Engineer: A phenylalanine on a strand, flanked by glutamates, marks this site on the dinitrogenase iron-molybdenum cofactor biosynthesis protein from Eubacteriales.

The target sequence is: MTYRVALASSDGIVVNRHFGKSEKFQIYEVNDEHEAKFIEERENTPSCQEFEHSEEALLKTIKVIKDCRVVFVSRIGAGAYDELRRHGIEAFEMVREVNEIIEKLKKTNIKYLS

The starting minibinder is: NIRLIMLTIVFELLLEFDFELDDEESAAAFEYMHEVMREYHATVGDDFDAEEFRSYLRRKLRAWLREYRAQ

Here is the predicted structure of the unmutated complex.
């Protein structure tokens, strides 16, 4: 099984951005054969900056990572969390190194995280 | 959101315990933690406390790993 992971990071090293404030997502591809590779960095217009139309900005942000199975962020609001789940994306809140998270995911079958 | 909190704690404990590169043990540990999560949530309901859950799950996982590895 191969899946994609999004990580909200300003420097590509640490998950350090609130989902609604993230300008960048690191994208990795991971499988349950202990392999992972960096795919790309994706740019995003933060959803919290569009005051009156935050729902539309939220859906645009979700579209940026729609091909991902999971997303790691430092914080996420309940509404955004629920919307991600409606799109088949599970979110986790943690401030940790990207490589630490990816190395653990390589050792773990992601289908058990949902 | 209780689900977000519980699943994040599950993943953090997986990081903490630094499991071997044995897919069978890791998969079994995940299944056990999900079972504990469901039982805990059914027991406490709205009285859920994140730090109490973290402590409970850590204790249960340690005990489970000891038994699993002894077999």
């Amino acid at each position: 099984m191969t899946y994609r992971v999004a990580l909200a990071s300003s420097d590509g090293i640490v998950v350090n951005r609130h989902f609604g404030k993230s300008e960048k997502f690191q994208i990795y591809e991971v499988n349950d054969e202990h392999e992972a590779k960096f795919i790309e960095e994706r740019e995003n217009t933060p959803s919290c900056q569009e005051f009156e139309h935050s729902e539309e900005a939220l859906l645009k942000t979700i579209k940026v990572i729609k091909d991902c199975r999971v997303v790691f962020v430092s914080r996420i609001g309940a509404g955004a969390y629920d919307e991600l789940r409606r799109h088949g994306i599970e979110a986790f809140e943690m401030v940790r190194e990207v490589n630490e998270i990816i190395e653990k995911l390589k050792k773990t079958n992601i289908k058990y995280l949902s | 959101n209780i689900r977000l909190i519980m699943l994040t704690i599950v993943f953090e404990l997986l990081l903490e315990f630094d499991f071997e590169l044995d897919d069978e043990e890791s998969a079994a540990a995940f299944e056990y933690m999900h079972e504990v999560m469901r039982e805990y949530h059914a027991t406490v309901g709205d009285d859920f406390d994140a730090e109490e859950f973290r402590s409970y799950l850590r204790r249960k996982l340690r005990a489970w790993l000891r038994e699993y590895r002894a077999q």

How do they meet?

Analyst: That residue is the target's Phe92, and the binder's first helix lies across it. Every structure here, like every gain, loss or tie, is a computational estimate rather than a measurement.

Engineer: The first trial changes the binder's Leu14 to Met, in that helix. What happens?

Analyst: The edit is predicted to improve binding. Met keeps Leu's packing and backbone hydrogen bond with target Lys104 and also reaches target Thr108, plausibly because it is longer and more flexible. This becomes the parent sequence, the one that further edits build on.

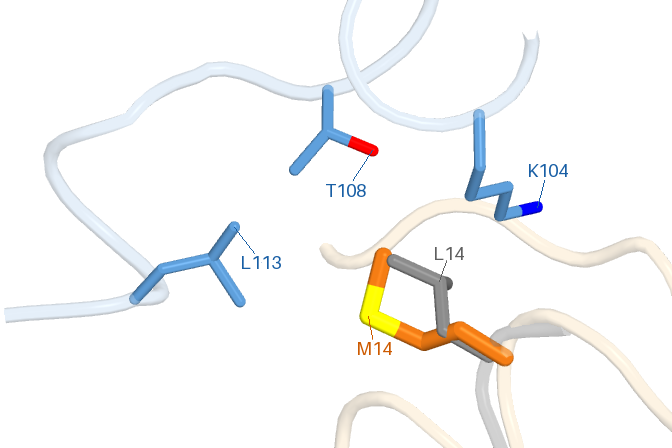
Leu14 to Met near target Lys104, Thr108 and Leu113, with the old side chain gray, the new one orange and target residues blue. In every panel, a dashed line is a polar contact in that particular model; the text goes by what most predictions agree on, which may be fewer bonds.

Engineer: What about Asn1 to Tyr, at the binder's tip?

Analyst: Predicted affinity is lower, so Asn stays. Asn rests on target Tyr81; the ring keeps that contact, adds target Ala78 and hydrogen-bonds to target Glu93. But binder Arg3, Met14 and Leu21 each lose packing, which may outweigh the local gain.

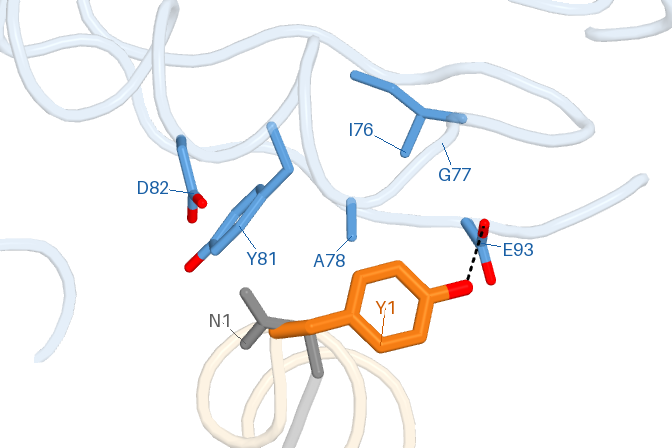
Asn1 to Tyr near target Ala78, Tyr81 and Glu93.

Engineer: And Leu15 to Arg, Glu20 to Ala and Leu21 to Met together?

Analyst: That variant is predicted to bind far worse, with no reliable pose. In the parent sequence, Leu15 lies against target Arg96, Glu100 and Lys104, while the loop residues Glu20 and Leu21 touch target Lys107 and Tyr112, respectively. Arg might be repelled by its positive neighbors, but the edits cannot be separated.

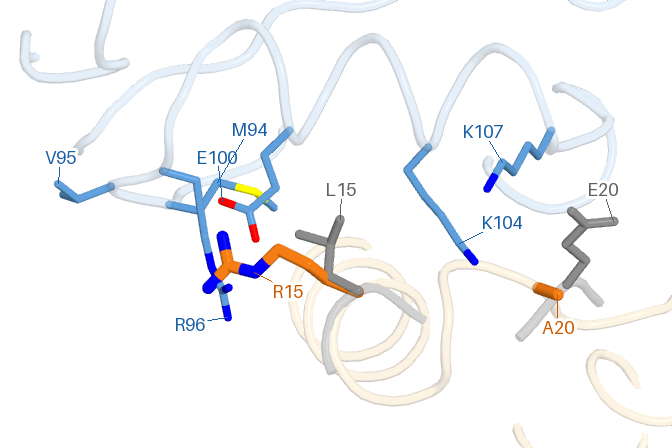
Leu15 to Arg and Glu20 to Ala, overlaid on the parent pose, near target Arg96, Lys104 and Lys107.

Engineer: How do Phe11 to Val, Leu21 to Trp and Asp22 to Asn fare?

Analyst: They underperform badly in silico. Phe11, midway along the first helix, fills a largely hydrophobic pocket of target Phe72, Phe92, Met94, Ile101, Lys104, Leu105 and Leu113. Val reaches only Phe92 and Leu105, and the binder shifts. Trp21 trades target Tyr112 for a graze of Lys107, and Asn22 loses Asp's faint touch on Tyr112. An underfilled pocket is a likely contributor.

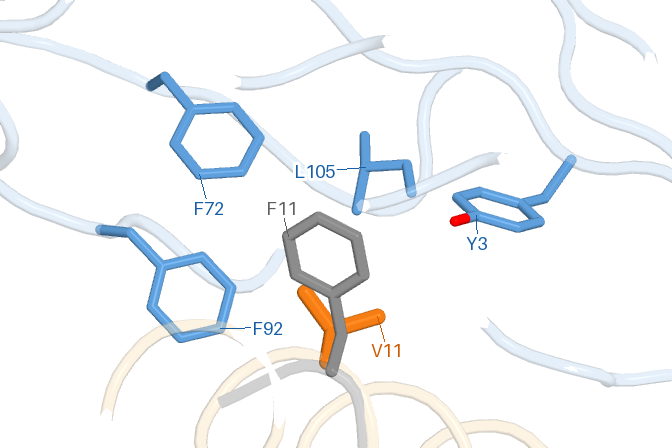
Phe11 to Val, with the old binder overlaid on the new pose, near target Phe72, Phe92 and Leu105.

Engineer: Next are Arg3 to Trp, Leu4 to Phe and Asp22 to Glu.

Analyst: The set is predicted to impair binding severely, leaving the placement uncertain. Early in the first helix, Arg3 forms a salt bridge with target Glu90, and Leu4 nestles against target Tyr81, Phe92 and Glu93; Asp22 is peripheral. Trp cannot keep the charge pair, and the larger rings may crowd this end.

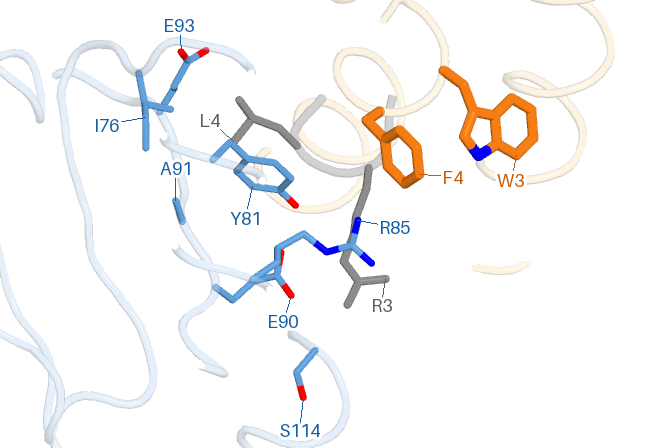
Arg3 to Trp and Leu4 to Phe, overlaid on the parent pose, near target Tyr81, Glu90 and Glu93.

Engineer: What does Leu7 to Ala do alone?

Analyst: Predicted affinity is much lower. Leu spans target Glu90, Phe92 and Leu113, whereas Ala touches only Phe92. A methyl group seems too small to cover this surface.

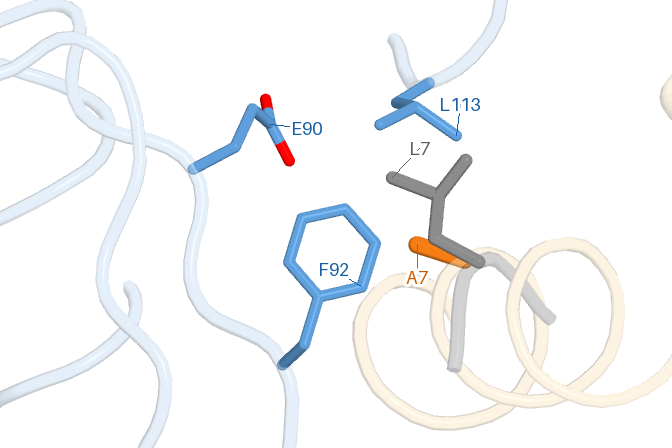
Leu7 to Ala near target Glu90, Phe92 and Leu113.

Engineer: Consider Leu15 to Tyr, Asp18 to Ser and Ser26 to Ala.

Analyst: This design is predicted to bind far worse and finds no dependable position. Ser cannot reproduce the salt bridge from the loop's Asp18 to target Lys104, and Tyr may be too bulky for Leu15's place. Ser26, in the second helix, normally touches target Tyr112. Any of these could matter.

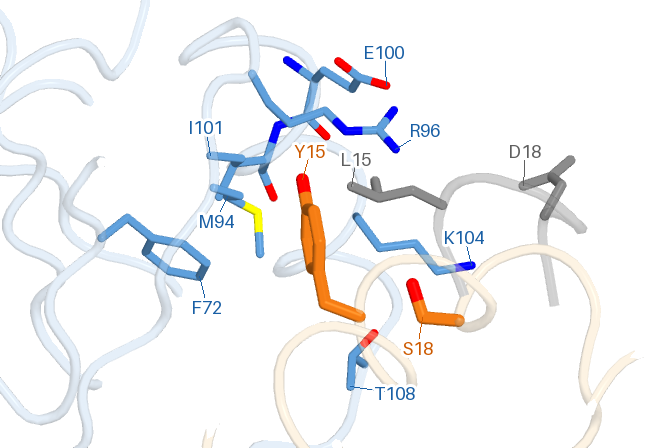
Leu15 to Tyr and Asp18 to Ser, overlaid on the parent pose, near target Arg96, Glu100 and Lys104.

Engineer: What of Leu4 to Pro, Leu15 to Lys and Arg54 to Tyr?

Analyst: Predicted affinity is far lower, without a trustworthy complex. Pro could distort the helix beside target Tyr81, Lys brings positive charge toward target Arg96 and Lys104, and Tyr gives up the third helix's salt bridge with target Glu93. No single cause is isolated.

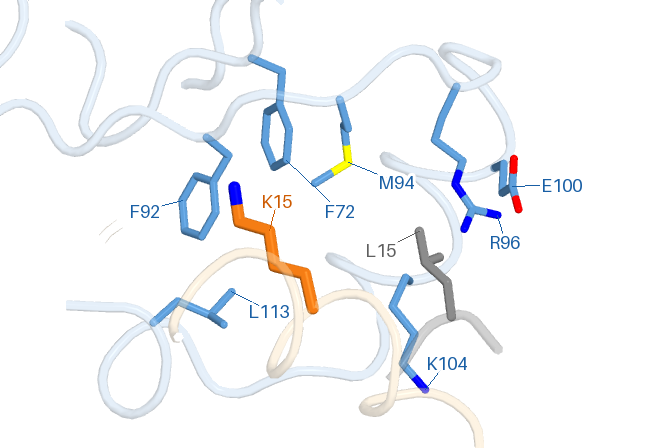
Leu15 to Lys, overlaid on the parent pose, near target Arg96, Glu100 and Lys104.

Engineer: And Phe11 to Leu by itself?

Analyst: It is predicted to impair binding greatly. Leu still meets target Phe72, Phe92 and Met94 but loses Ile101, Lys104, Leu105 and Leu113 on the pocket's other side. Hydrophobicity alone appears insufficient without the ring's size and shape.

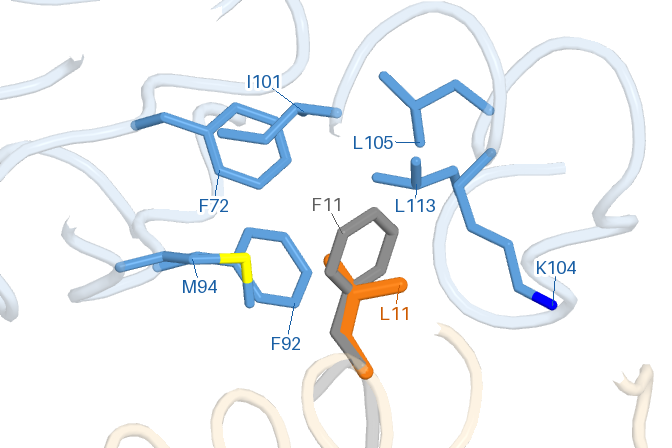
Phe11 to Leu near target Phe72, Phe92, Ile101 and Leu105.

Engineer: Then Leu4 to Asn, Phe11 to His and Leu21 to Ile?

Analyst: The combination underperforms heavily in silico, with no clear docking arrangement. Asn and His put polar groups where hydrophobic side chains meet target Phe92, which may be costly to bury. Ile reshapes the residue touching target Tyr112, and its share is unknown.

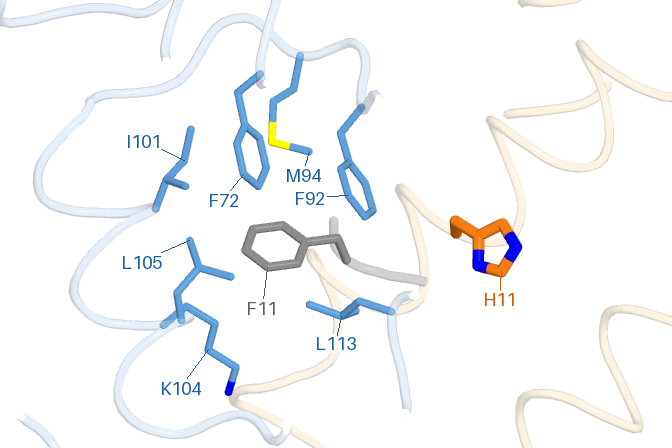
Phe11 to His, overlaid on the parent pose, near target Phe72, Phe92 and Met94.

Engineer: How about Thr8 to Ser, Leu15 to Ile and Asp23 to Glu?

Analyst: This variant is predicted to bind better and becomes the parent sequence. Ser8 keeps Thr's hydrogen bond to the backbone of target Glu93. Ile15 retains Leu's partners and adds target Ile101, while binder Glu12 gains a salt bridge with target Arg96 and packing on Met94. Glu23, in the second helix, still touches target Tyr112 but gives up Asp's hydrogen bonds to it and a salt bridge with target Lys111. A snugger first helix may compensate, though no edit can take sole credit.

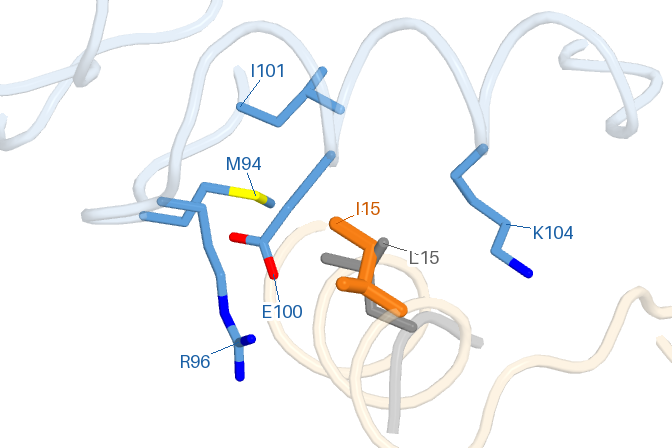
Leu15 to Ile near target Arg96, Glu100, Ile101 and Lys104.

Engineer: What follows from Arg3 to Leu, Phe19 to Trp and Arg54 to Asn?

Analyst: Predicted affinity is much lower, and the pose is unresolved. Removing the arginines forfeits salt bridges with target Glu90 and Glu93, although it also removes like charges near target Arg85 and Arg75. Trp might disturb the loop where Phe19's backbone hydrogen-bonds to target Lys104. The contributions remain entangled.

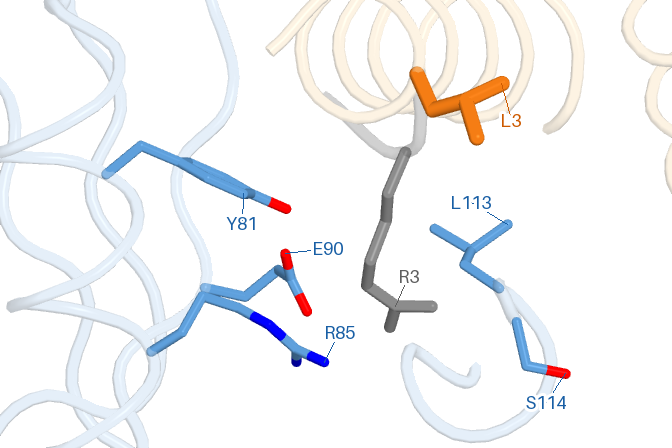
Arg3 to Leu, overlaid on the parent pose, near target Arg85 and Glu90.

Engineer: What about Glu12 to Lys, in the first helix?

Analyst: The edit is predicted to impair binding sharply. Glu pairs with target Arg96 and lies on Met94; Lys only brushes target Glu93 and Met94. Binder Phe11 and Ile15 also lose some packing. Reversing the charge probably turns attraction to Arg96 into repulsion.

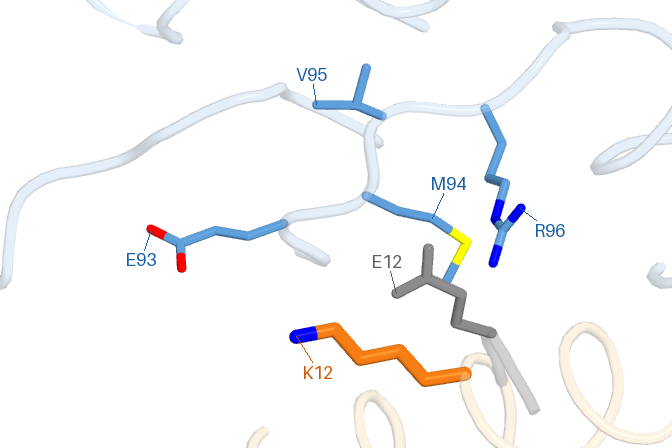
Glu12 to Lys near target Glu93, Met94 and Arg96.

Engineer: And Glu16 to Asp, one turn along?

Analyst: Predicted affinity is about the same, so Glu stays. Asp turns a glancing contact with target Arg96 into a salt bridge, but binder Ile15 loses its packing there. The changes may cancel.

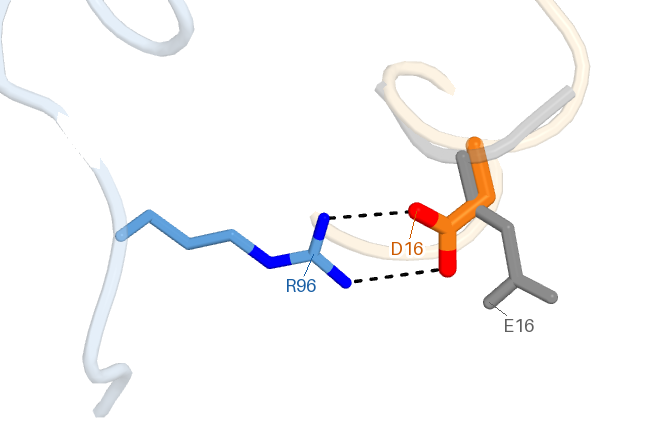
Glu16 to Asp near target Arg96.

Engineer: Suppose Glu16 to Asp comes with Asn1 to Ser and Asp47 to Gly.

Analyst: The variant performs comparably in silico and is not kept. Asp16 again pairs with target Arg96. Ser1 holds target Tyr81 but loses Ala78, which Asn now touches. Loop position 47 has no lasting target contact as either Asp or Gly.

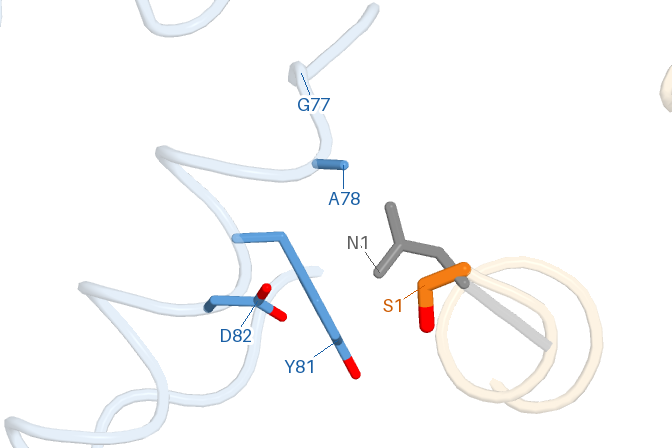
Asn1 to Ser near target Ala78 and Tyr81.

Engineer: And Asn1 to Ser with Ser26 to Ile and Glu51 to Asp?

Analyst: It is predicted to bind about as well, so the parent sequence stands. Ser1 again touches only target Tyr81, Ile26 meets target Tyr112 as Ser does, and Asp51, in the third helix, loses Glu's faint contact with target Arg75. These edge positions seem tolerant.

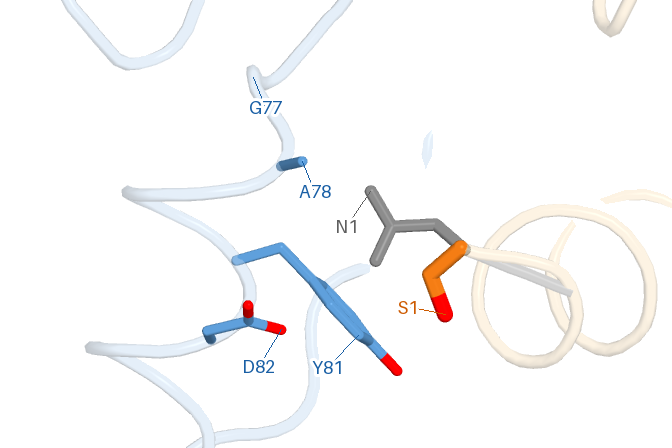
Asn1 to Ser near target Gly77, Ala78, Tyr81 and Asp82.

Engineer: Which design is best overall?

Analyst: The one carrying Thr8 to Ser, Leu14 to Met, Leu15 to Ile and Asp23 to Glu. It is predicted to bind far better than the start, with a confidently modelled interface.

Its sequence is: NIRLIMLSIVFELMIEFDFELDEEESAAAFEYMHEVMREYHATVGDDFDAEEFRSYLRRKLRAWLREYRAQ

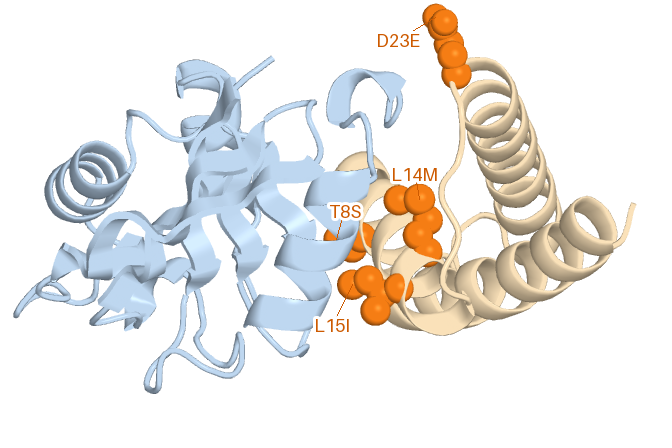
The final complex, with the target pale blue, the binder pale orange and side chains that differ from the start as orange spheres.

Engineer: So what does this target want from a binder?

Analyst: The predictions favor a helix with Phe11 filling the pocket beside target Phe92, Leu7 covering the adjoining surface, flexible Met14 against target Lys104, and acidic Glu12 facing target Arg96. Combined edits give weaker support for aliphatic residues at binder positions 4 and 15, a small hydroxyl at 8, arginines at 3 and 54 opposite target Glu90 and Glu93, and Asp18 near target Lys104. The predictions argue against shrinking binder positions 7 or 11, a positive charge at 12, and Tyr at 1.